# Mutating an antibody Fv against a DUF995 protein

The target is a DUF995 domain-containing protein from Rhodobacterales.

Target sequence: MFASPSQIVPALALGLCLGFSGAVKATDTERFDSYTQGRTIHFDWEGQPYGAERYLPGQRVIWSFLDGRCIEGEWYMQAGDICFIYEDRPDAQCWSYQIDGTGLSVTIERDTGPALTLTEQKRPRDEMVCLGPEVGV

Starting Fv, numbered sequentially along each chain: VH: QVQLVQSGAEVKKPGASVKVSCKAFGYIFLWYAIHWVRQAPGQGLEWVGWIQIQFGRTKYAQKFQGRVTMTRDTSISTAYMELSRLRSDDTAVYYCARFHNDPDGRGKAVWGQGTMVTVSS VL: DIQMTQSPSSVSASVGDRVTIACRASQDVSNYLNWYQQRPGKAPQLLIYAASNLHSGVPSRFSGSGSGTDFTLTINSLQPEDFATYYCQQSGSGSYTFGGGTKLEIK

Computed backbone of the complex, before any changes:
């Protein structure tokens, strides 16, 4: 009884990949900035409107729960996560993110309860309204 | 090992100012705020304010508005609290602290060793 | 600023007892309520965050409950190391306010 050695192999094409990756890939910061810069992105939680984030030059943001109140902040990358820090809050919020053909999704793990996932809503949306003078500057 | 190390004890006269330093070790200073909390002898904890290190923004308890200034120097991972126009009831131990993240509980709450500030005539 | 009222201000109890400590906020703070323990001469240590979640390494005899304005810390079966001062702290408004403290003394 003889078993044929079914070898692979040429998974040696692995060498090809190495030549590419290091030299030409955009950083996570560059990818996220390229996707978000100049946009207002609306987020849903479980199919319901949750809030919107306006992305400004210099990694600045404006967040709203769509109640007429807006909060200025900044984003930055930390170990592959996207972190947001807002001017009137002491704590950063760091989210894992994914950008694909369906858009941006972000997830934060919690000590108790399920993870919170927000997904980009691409349907036409009401404008993000900030009642007051502090819009983005 | 996450650690906050504060400057040494101070004795001041009424009307003077004091500046307490808080040097952070063992974590990325930009990612967490520094809170300041004081405790007068035999009394409870009193929150003074926070400084958000990334922005340098501050929030102060109403009682201290106009007398306290919090700053930081990111090049040496150090936060500062300055309290002006001191009076005898400002005598307390002043702590710097990094709190856990609210409400998810991430991060380790860490307190400095405290700095005794005595205000006496 | 949100005011925090703790009661009682002190309590005497024996090892093995059950103790409850109340904390009331002047405004709704949702579940943004933390509990700290402070032993004499030491910095405070976090016990409970988000009203009811035990911080890492805190014994299960500690529990927290409540939301909104009314909160409770419960210590079941007191141990000698539990004799300390306890503080609630709200974090719901972006300011942080401590309660006046509750000193737990051995009977």
């Amino acid at each position: 009884m003889f078993a044929s050695p079914s070898q692979i192999v040429p998974a040696l094409a692995l060498g090809l990949c190495l030549g590419f990756s290091g030299a030409v890939k955009a950083t996570d910061t560059e990818r996220f900035d390229s996707y978000t810069q100049g946009r207002t992105i609306h987020f849903d939680w479980e199919g319901q409107p949750y809030g919107a984030e306006r992305y400004l030059p210099g990694q600045r943001v404006i967040w709203s729960f769509l109640d007429g109140r807006c909060i200025e902040g900044e984003w930055y990358m930390q170990a592959g996560d996207i972190c947001f820090i807002y001017e009137d809050r002491p704590d950063a919020q760091c989210w894992s993110y994914q950008i694909d053909g369906t858009g941006l999704s972000v997830t934060i793990e919690r000590d108790t309860g399920p993870a919170l996932t927000l997904t980009e809503q691409k349907r036409p949306r009401d404008e993000m309204v900030c009642l007051g003078p502090e819009v983005g500057v | 090992q996450v650690q906050l190390v504060q400057s040494g004890a101070e004795v001041k006269k009424p009307g003077a100012s004091v500046k307490v330093s808080c040097k952070a070790f063992g974590y990325i200073f930009l990612w967490y705020a520094i809170h300041w909390v004081r405790q007068a002898p035999g009394q409870g904890l009193e929150w003074v304010g926070w400084i958000q290190i990334q922005f340098g923004r501050t929030k102060y308890a109403q009682k201290f508005q106009g007398r306290v200034t919090m700053t930081r120097d990111t090049s040496i991972s150090t936060a500062y609290m300055e309290l002006s126009r001191l009076r005898s009831d400002d005598t307390a131990v002043y702590y710097c602290a990094r709190f856990h993240n609210d409400p998810d509980g991430r991060g380790k709450a860490v307190w400095g060793q405290g700095t005794m500030v005595t205000v006496s005539s | 600023d949100i005011q925090m009222t703790q009661s009682p201000s002190s309590v005497s109890a024996s090892v093995g007892d059950r103790v409850t400590i109340a904390c009331r906020a002047s405004q709704d703070v949702s579940n943004y309520l933390n509990w700290y323990q402070q032993r004499p001469g030491k910095a405070p240590q976090l016990l409970i965050y988000a009203a009811s979640n035990l911080h890492s390494g805190v014994p299960s005899r500690f529990s927290g409950s409540g939301s909104g304005t009314d909160f409770t810390l419960t210590i079941n079966s007191l141990q000698p190391e539990d004799f300390a001062t306890y503080y609630c702290q709200q974090s719901g408004s972006g300011s942080y306010t401590f309660g006046g403290g509750t000193k737990l003394e051995i009977k």

Every structure and outcome here reflects a model's prediction of the interface, not a lab measurement.

## Trial 1: Heavy-chain 52 and 55

Heavy-chain p.Gln52Val and p.Phe55Ala alter CDR-H2. Gln52 rests against target Ile85 and hydrogen-bonds to the target Arg89 backbone, while Phe55 grazes target Glu74 and Ile85.

Introduced into the starting design, our first baseline, the mutations produce a large loss in predicted binding and are dropped. No reliable pose emerges. Shrinking both side chains may leave target Ile85 poorly covered.

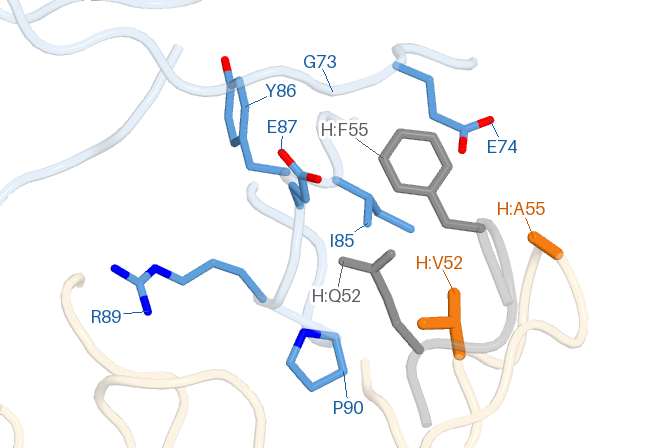
Heavy-chain p.Gln52Val and p.Phe55Ala near target Glu74, Ile85 and Arg89, with old side chains gray, new ones orange and target residues blue. Here and below, any dashes link polar atoms that lie close in one sampled model; the text goes by what most predictions agree on, which may be fewer bonds.

## Trial 2: Heavy-chain 33, 100 and 101

Heavy-chain p.Ala33Leu, p.His100Tyr and p.Asn101Tyr all add bulk. Ala33 in CDR-H1 sits against target Pro90. In CDR-H3, Asn101 meets target Asp91, which His100 only brushes.

The binder bearing them is predicted to fall far short of the baseline, and its placement is uncertain. There may be too little room around target Pro90 and Asp91.

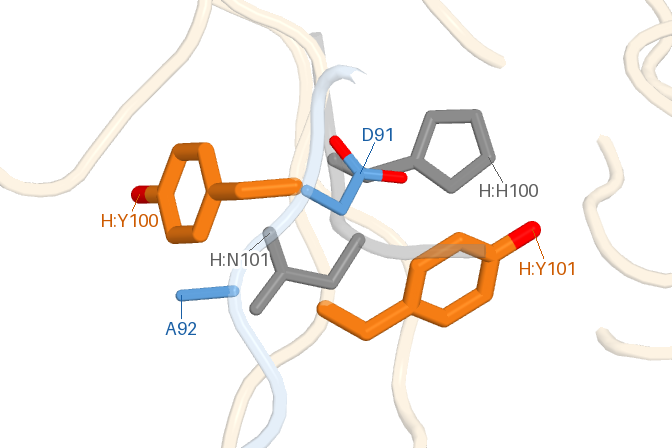
Heavy-chain p.Asn101Tyr and p.His100Tyr, overlaid on the earlier pose, near target Asp91 and Ala92.

## Trial 3: Heavy-chain 57, light-chain 53

Heavy-chain p.Arg57Leu in CDR-H2 and light-chain p.Asn53Ser in CDR-L2 replace residues that skim target Glu87 and Thr112, respectively.

With both in place, the binder underperforms the baseline in the prediction. It has no dependable pose to explain why, though losing a positive charge near an acidic surface could contribute.

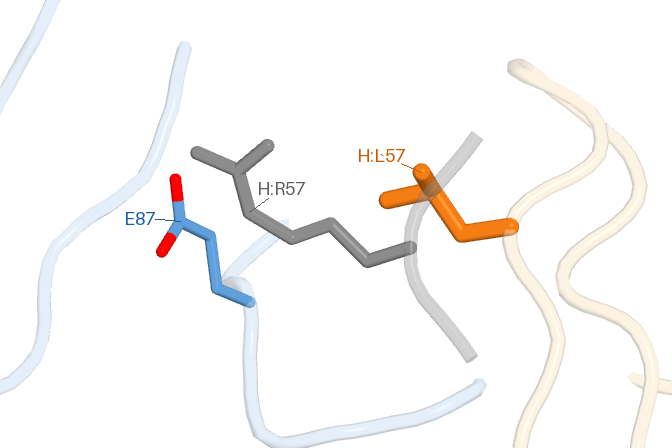
Heavy-chain p.Arg57Leu beside target Glu87.

## Trial 4: Heavy-chain 52 and 55

Heavy-chain p.Gln52Trp puts a large ring where glutamine meets target Ile85 and the Arg89 backbone. Heavy-chain p.Phe55Ser removes the ring near target Glu74 and Ile85.

The prediction flags this pair as probably far looser than the baseline, with no clear binding mode. Like valine, tryptophan may be a poor substitute for the flexible amide, but both trials also remove heavy-chain Phe55.

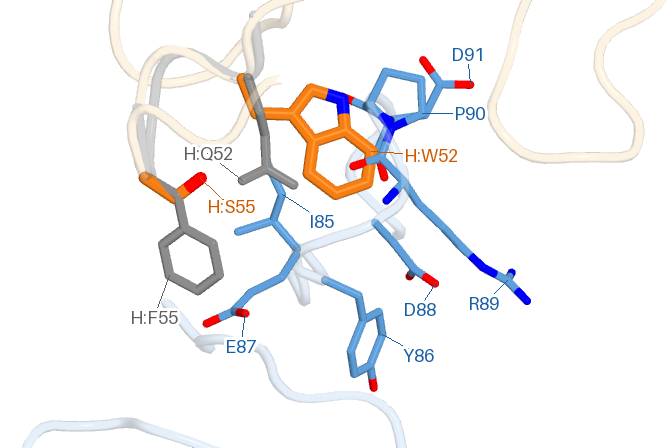
Heavy-chain p.Gln52Trp and p.Phe55Ser, overlaid on the earlier pose, near target Ile85, Arg89 and Pro90.

## Trial 5: Heavy-chain 31 and 54

Heavy-chain p.Trp31Arg replaces a CDR-H1 residue that leans on and hydrogen-bonds to target Gln78. Heavy-chain p.Gln54His replaces a CDR-H2 residue lying against target Tyr76 and Ile85.

The computed verdict is affinity-enhancing, and this variant becomes the baseline. Arg31 hydrogen-bonds to the side chain and backbone of target Gln78, contacts target Cys94 and forms a salt bridge with target Asp81. Its backbone also bonds to that of target Ala92. His54 retains contact with target Tyr76. Arginine's reach and charge probably explain the gain, although neither mutation is tested alone.

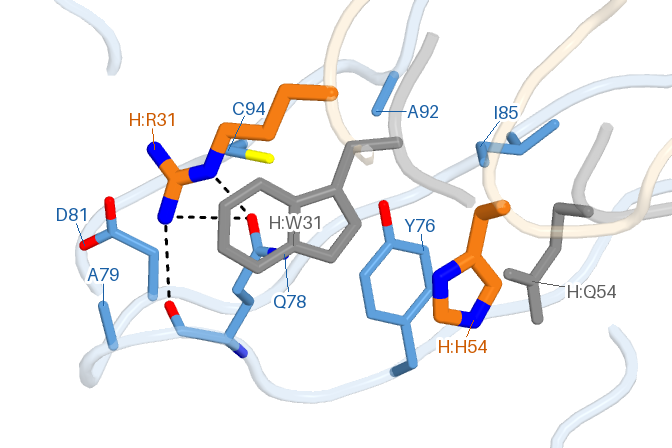
Heavy-chain p.Trp31Arg and p.Gln54His near target Tyr76, Gln78, Asp81 and Ala92.

## Trial 6: Heavy-chain 35 and 52

Heavy-chain p.His35Asp changes a CDR-H1 residue at the edge of target Pro90. Heavy-chain p.Gln52Asn shortens a side chain that now touches target Ile85 and Pro90.

Introduced into the baseline, they cause a large predicted loss in binding and leave the pose unresolved. Asparagine may be too short to preserve the packing, and aspartate adds negative charge near an acidic target loop.

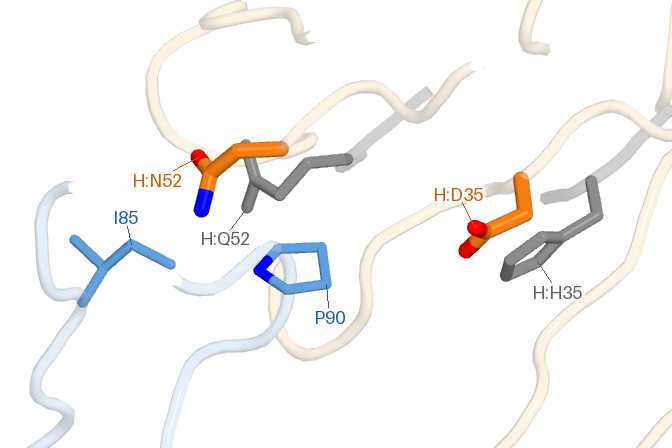
Heavy-chain p.Gln52Asn and p.His35Asp near target Ile85 and Pro90.

## Trial 7: Heavy-chain 30, 54 and 57

This trial combines heavy-chain p.Leu30Ser, p.His54Asn and p.Arg57Lys. Leu30 in CDR-H1 grazes target Tyr76 and Gln78, His54 rests on that tyrosine, and Arg57 now forms a salt bridge with target Glu74.

The binder bearing them is predicted to perform much like the baseline, which stays. Ser30 and Asn54 hydrogen-bond to target Gln78 and Tyr76, respectively. Heavy-chain Lys59 pairs with target Asp88, and the light-chain Ser91 backbone bonds to target Arg89. However, target Glu74 loses its salt bridge and its packing with heavy-chain Phe55, so gains and losses plausibly cancel.

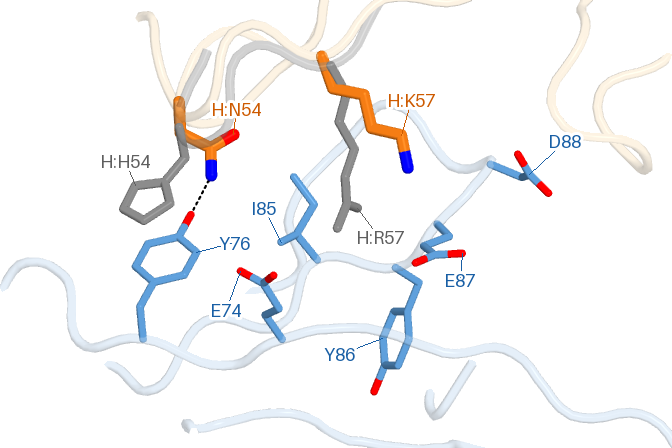
Heavy-chain p.His54Asn and p.Arg57Lys near target Glu74, Tyr76, Glu87 and Asp88.

## Trial 8: Heavy-chain 33, 55 and 100

Next come heavy-chain p.Ala33Leu, p.Phe55Tyr and p.His100Lys. Ala33 touches target Pro90 and bonds through its backbone to target Asp91. Phe55 lies against target Glu74 and Ile85, and His100 just reaches target Asp111.

With these in place, the modelled binder falls far below the baseline and has no trustworthy pose. Leucine at heavy-chain 33 is shared with trial 2, suggesting crowding at target Pro90, but both variants also replace heavy-chain His100.

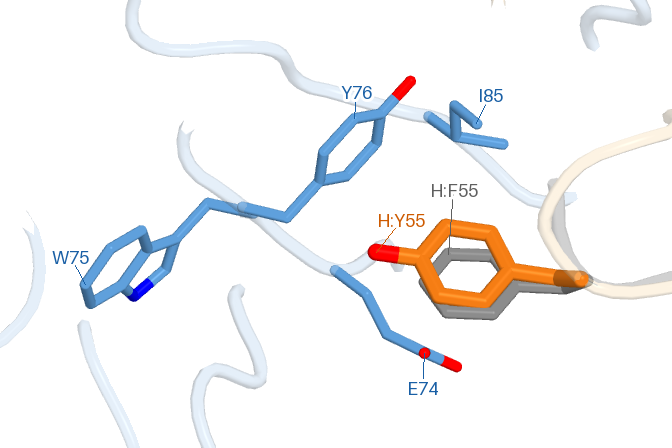
Heavy-chain p.Phe55Tyr, overlaid on the earlier pose, near target Glu74, Tyr76 and Ile85.

## Trial 9: Heavy-chain 35 and 50

Heavy-chain p.His35Lys places a charge where histidine brushes target Pro90. Heavy-chain p.Trp50Ser removes a CDR-H2 ring covering target Arg89 and Pro90.

The pair is flagged as probably much looser than the baseline, and the model cannot place it reliably. Aromatic faces suit proline rings, and serine likely offers too little surface. Charge of either sign may also be unwelcome at heavy-chain 35.

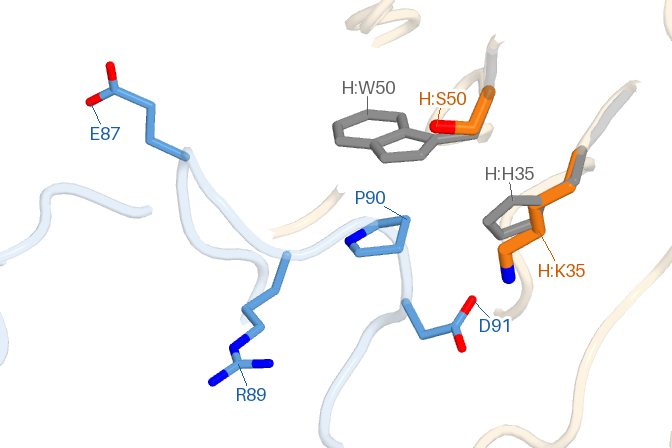
Heavy-chain p.Trp50Ser and p.His35Lys, overlaid on the earlier pose, near target Arg89 and Pro90.

## Trial 10: Heavy-chain 30, 57 and 101

The mutations are heavy-chain p.Leu30Thr, p.Arg57Lys and p.Asn101Gly. Leu30 skims target Tyr76 and Gln78, and Arg57 pairs with target Glu74. Asn101 contacts target Asp91 and hydrogen-bonds to the target Ala92 backbone.

The prediction marks the set as strongly affinity-enhancing, making it the new baseline. Thr30 hydrogen-bonds to target Gln78, Lys57 keeps the salt bridge, and Gly101 scarcely meets target Asp91. Light-chain Tyr32 takes over from heavy-chain Trp50 against target Arg89.

Glycine may relieve crowding, which would fit the result with tyrosine in trial 2. Threonine's bond may help too, although serine makes a similar one in trial 7 without a net gain.

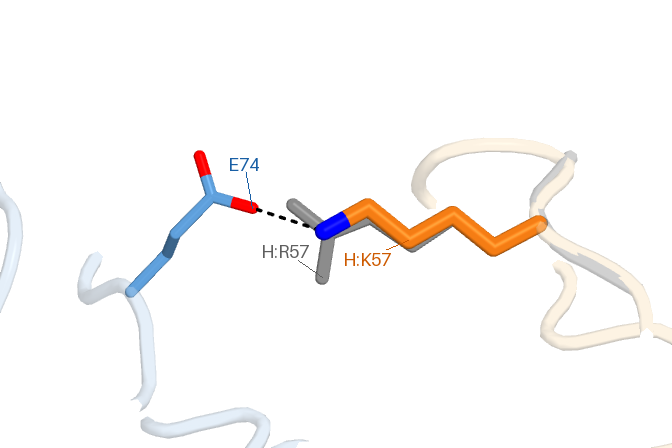
Heavy-chain p.Arg57Lys beside target Glu74, with the old binder overlaid on the new pose.

## Trial 11: Heavy-chain 55, light-chain 94

Heavy-chain p.Phe55Tyr adds a hydroxyl to the ring against target Glu74, Tyr76 and Ile85. Light-chain p.Gly94Leu adds a side chain where CDR-L3 hardly reaches target Asp88.

Introduced into the baseline, they produce a gain in predicted binding and are carried forward. In a shifted pose, Tyr55 hydrogen-bonds to target Glu74 while packing against it and Ile85, and Leu94 covers target Asp88 and Arg89. These contacts apparently outweigh the loss of the heavy-chain Lys57 salt bridge. The result also suggests that tyrosine is not the main problem in trial 8.

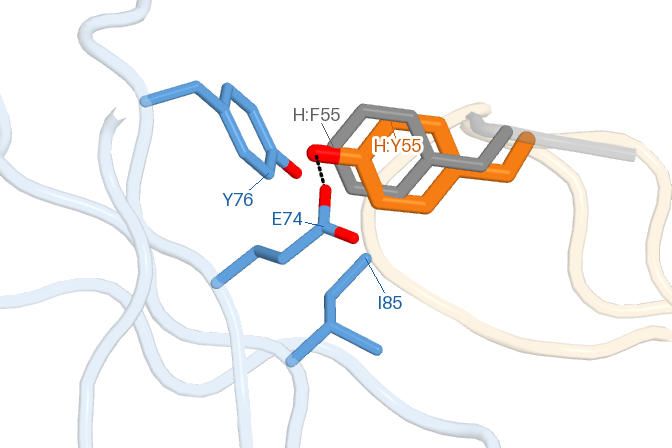
Heavy-chain p.Phe55Tyr near target Glu74, Tyr76 and Ile85.

## Trial 12: Heavy-chain 104 and 105

Heavy-chain p.Asp104Asn and p.Gly105Ala alter CDR-H3. Asp104 lightly touches target Tyr50, Arg110 and Leu116, while Gly105 shares a backbone-to-backbone hydrogen bond with target Asp111.

The binder bearing them is expected to greatly underperform the baseline. The pose moves, Asn104 bonds to the target Pro5 backbone, and Ala105 finds no stable partner. Despite new bonds elsewhere, heavy-chain Arg106 leaves target Ile108 and light-chain Tyr49 loses its bond to target Thr112. The loop may need a backbone shape that favors glycine.

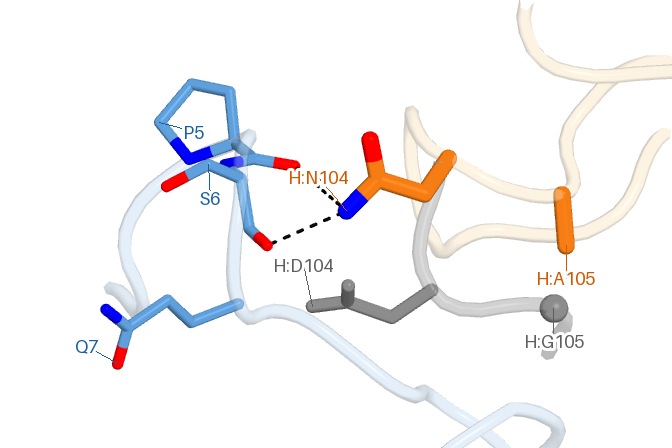
Heavy-chain p.Asp104Asn and p.Gly105Ala near target Pro5, Ser6 and Gln7, with the old binder overlaid on the new pose.

## Trial 13: Heavy-chain 104 and 105, light-chain 94

Heavy-chain p.Asp104Pro and p.Gly105Ser change the same pair, near target Tyr50 and Asp111. Light-chain p.Leu94Thr trims the side chain over target Asp88 and Arg89.

With all three in place, predicted binding is weaker than the baseline's. The binder shifts, bringing Pro104 against target Trp95 and pairing heavy-chain Lys57 with target Asp88. Ser105 makes no lasting contact, and Thr94 keeps only target Asp88. Losing glycine's backbone bond and some of leucine's coverage probably costs more than the new contacts return.

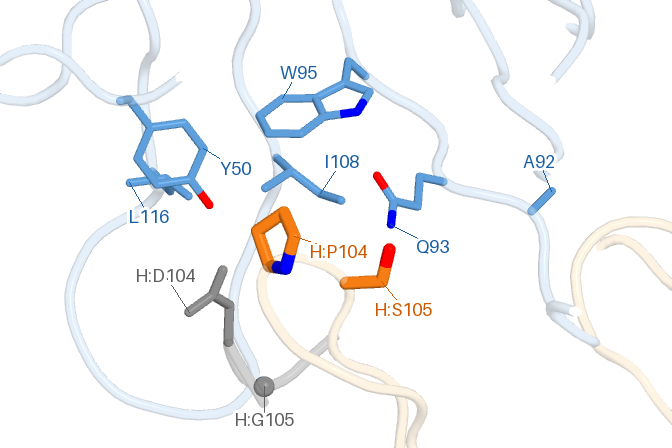
Heavy-chain p.Asp104Pro and p.Gly105Ser near target Tyr50, Trp95 and Ile108, with the old binder overlaid on the new pose.

## Trial 14: Heavy-chain 31, 104 and 108

Heavy-chain p.Arg31Tyr, p.Asp104Tyr and p.Lys108Ser each remove a charge. Arg31 engages target Gln78, Asp81, Ala92 and Cys94. Asp104 brushes target Tyr50, Arg110 and Leu116, and Lys108 grazes target Asp111.

The model flags this variant as probably looser than the baseline. Tyr31 still packs well but trades the salt bridge to target Asp81 for a hydrogen bond, and stops bonding to target Gln78. Tyr104 settles against target Tyr50, Trp95 and Leu116, while Ser108 stays peripheral. Heavy-chain Gly105 and Arg106 lose their holds on target Asp111 and Ile108. Added aromatic surface seems not to repay these losses.

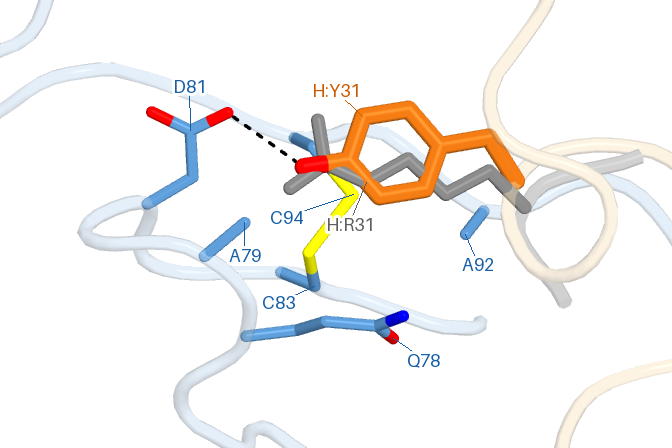
Heavy-chain p.Arg31Tyr near target Gln78, Asp81, Cys83 and Cys94.

## Trial 15: Heavy-chain 28, 52 and 105

This variant carries heavy-chain p.Ile28Lys, p.Gln52Asn and p.Gly105Ser. Ile28 in CDR-H1 skims target Gln78 and Ala79, Gln52 spans target Ile85 and Pro90, and Gly105 bonds to the target Asp111 backbone.

The computed verdict is strongly affinity-reducing relative to the baseline. Asn52 hydrogen-bonds to the backbone of target Tyr86 and Arg89, Ser105 bonds to target Asp111, and Lys28 remains marginal. But the pose changes: heavy-chain Thr30 loses its bond to target Gln78, and heavy-chain Arg31 loses both its salt bridge and its bond to the Gln78 backbone. The new contacts may pull CDR-H1 out of position.

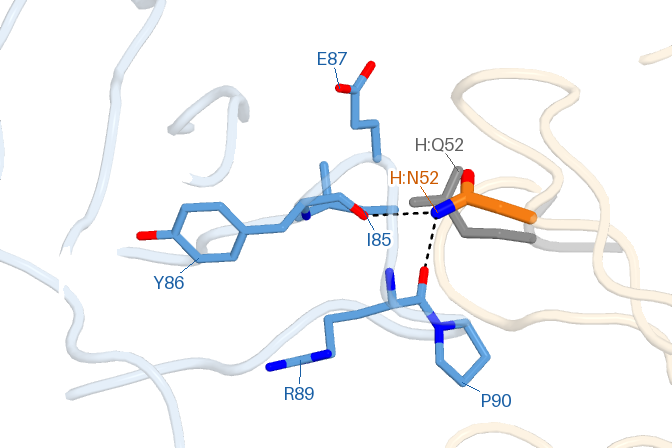
Heavy-chain p.Gln52Asn near target Ile85, Tyr86, Arg89 and Pro90, with the old binder overlaid on the new pose.

## Trial 16: Heavy-chain 55, light-chain 54

Heavy-chain p.Tyr55Asp replaces the ring that bonds to target Glu74 and covers Ile85. Light-chain p.Leu54Phe enlarges a CDR-L2 residue just touching target Thr112.

Introduced into the baseline, they produce a large loss in predicted binding. The binder repositions, neither new residue holds a contact, and heavy-chain Gly105 loses its bond to target Asp111. Aspartate likely sacrifices packing while repelling target Glu74.

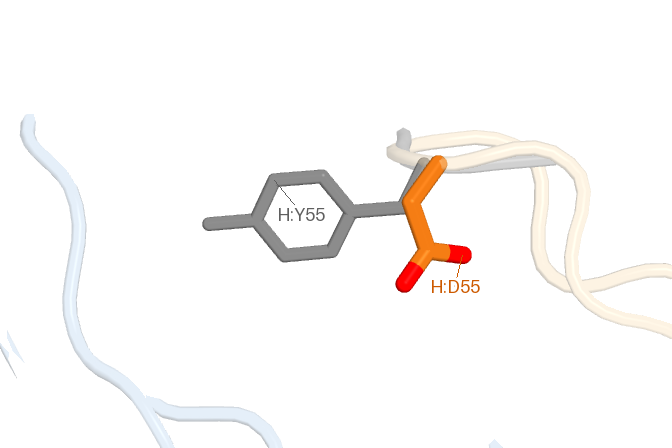
Heavy-chain p.Tyr55Asp, with the old binder overlaid on the new pose and no target residue close enough to draw.

## What this target wants

The best design comes from trial 11 and is predicted to bind far better than the start, with a confidently modelled interface. It carries heavy-chain p.Leu30Thr, p.Trp31Arg, p.Gln54His, p.Phe55Tyr, p.Arg57Lys and p.Asn101Gly, plus light-chain p.Gly94Leu.

Final Fv: VH: QVQLVQSGAEVKKPGASVKVSCKAFGYIFTRYAIHWVRQAPGQGLEWVGWIQIHYGKTKYAQKFQGRVTMTRDTSISTAYMELSRLRSDDTAVYYCARFHGDPDGRGKAVWGQGTMVTVSS VL: DIQMTQSPSSVSASVGDRVTIACRASQDVSNYLNWYQQRPGKAPQLLIYAASNLHSGVPSRFSGSGSGTDFTLTINSLQPEDFATYYCQQSGSLSYTFGGGTKLEIK

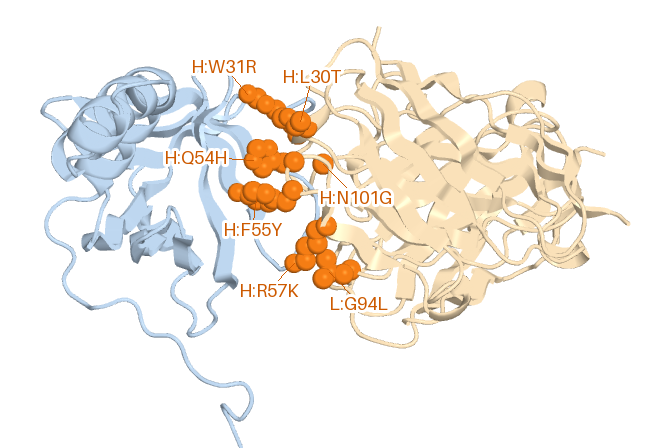
The final complex, with the target pale blue, the binder pale orange and side chains that differ from the start as orange spheres.

Because mutations come in groups, preferences at single positions are inferences. Along the target's strands, the predictions favor a small hydrogen-bonding residue at heavy-chain 30 and arginine at 31, facing target Gln78 and Asp81. Heavy-chain His54 and Tyr55 supply rings against target Tyr76 and Ile85, plus a hydroxyl for target Glu74.

Around target Pro90, they favor a close fit from heavy-chain Ala33, Trp50 and Gln52, with glycine at heavy-chain 101 and a hydrophobic light-chain Leu94 over target Asp88 and Arg89. Heavy-chain Gly105 and Arg106 and light-chain Tyr49 hold target Asp111, Ile108 and Thr112, respectively.

On the heavy chain, the predictions argue against bulk at 33 or 101, charge at 35, loss of the ring at 50 or 55, and replacement of Gln52 or Gly105. They also disfavor new contacts that cost the bonds to target Gln78, Asp81 or the Asp111 backbone.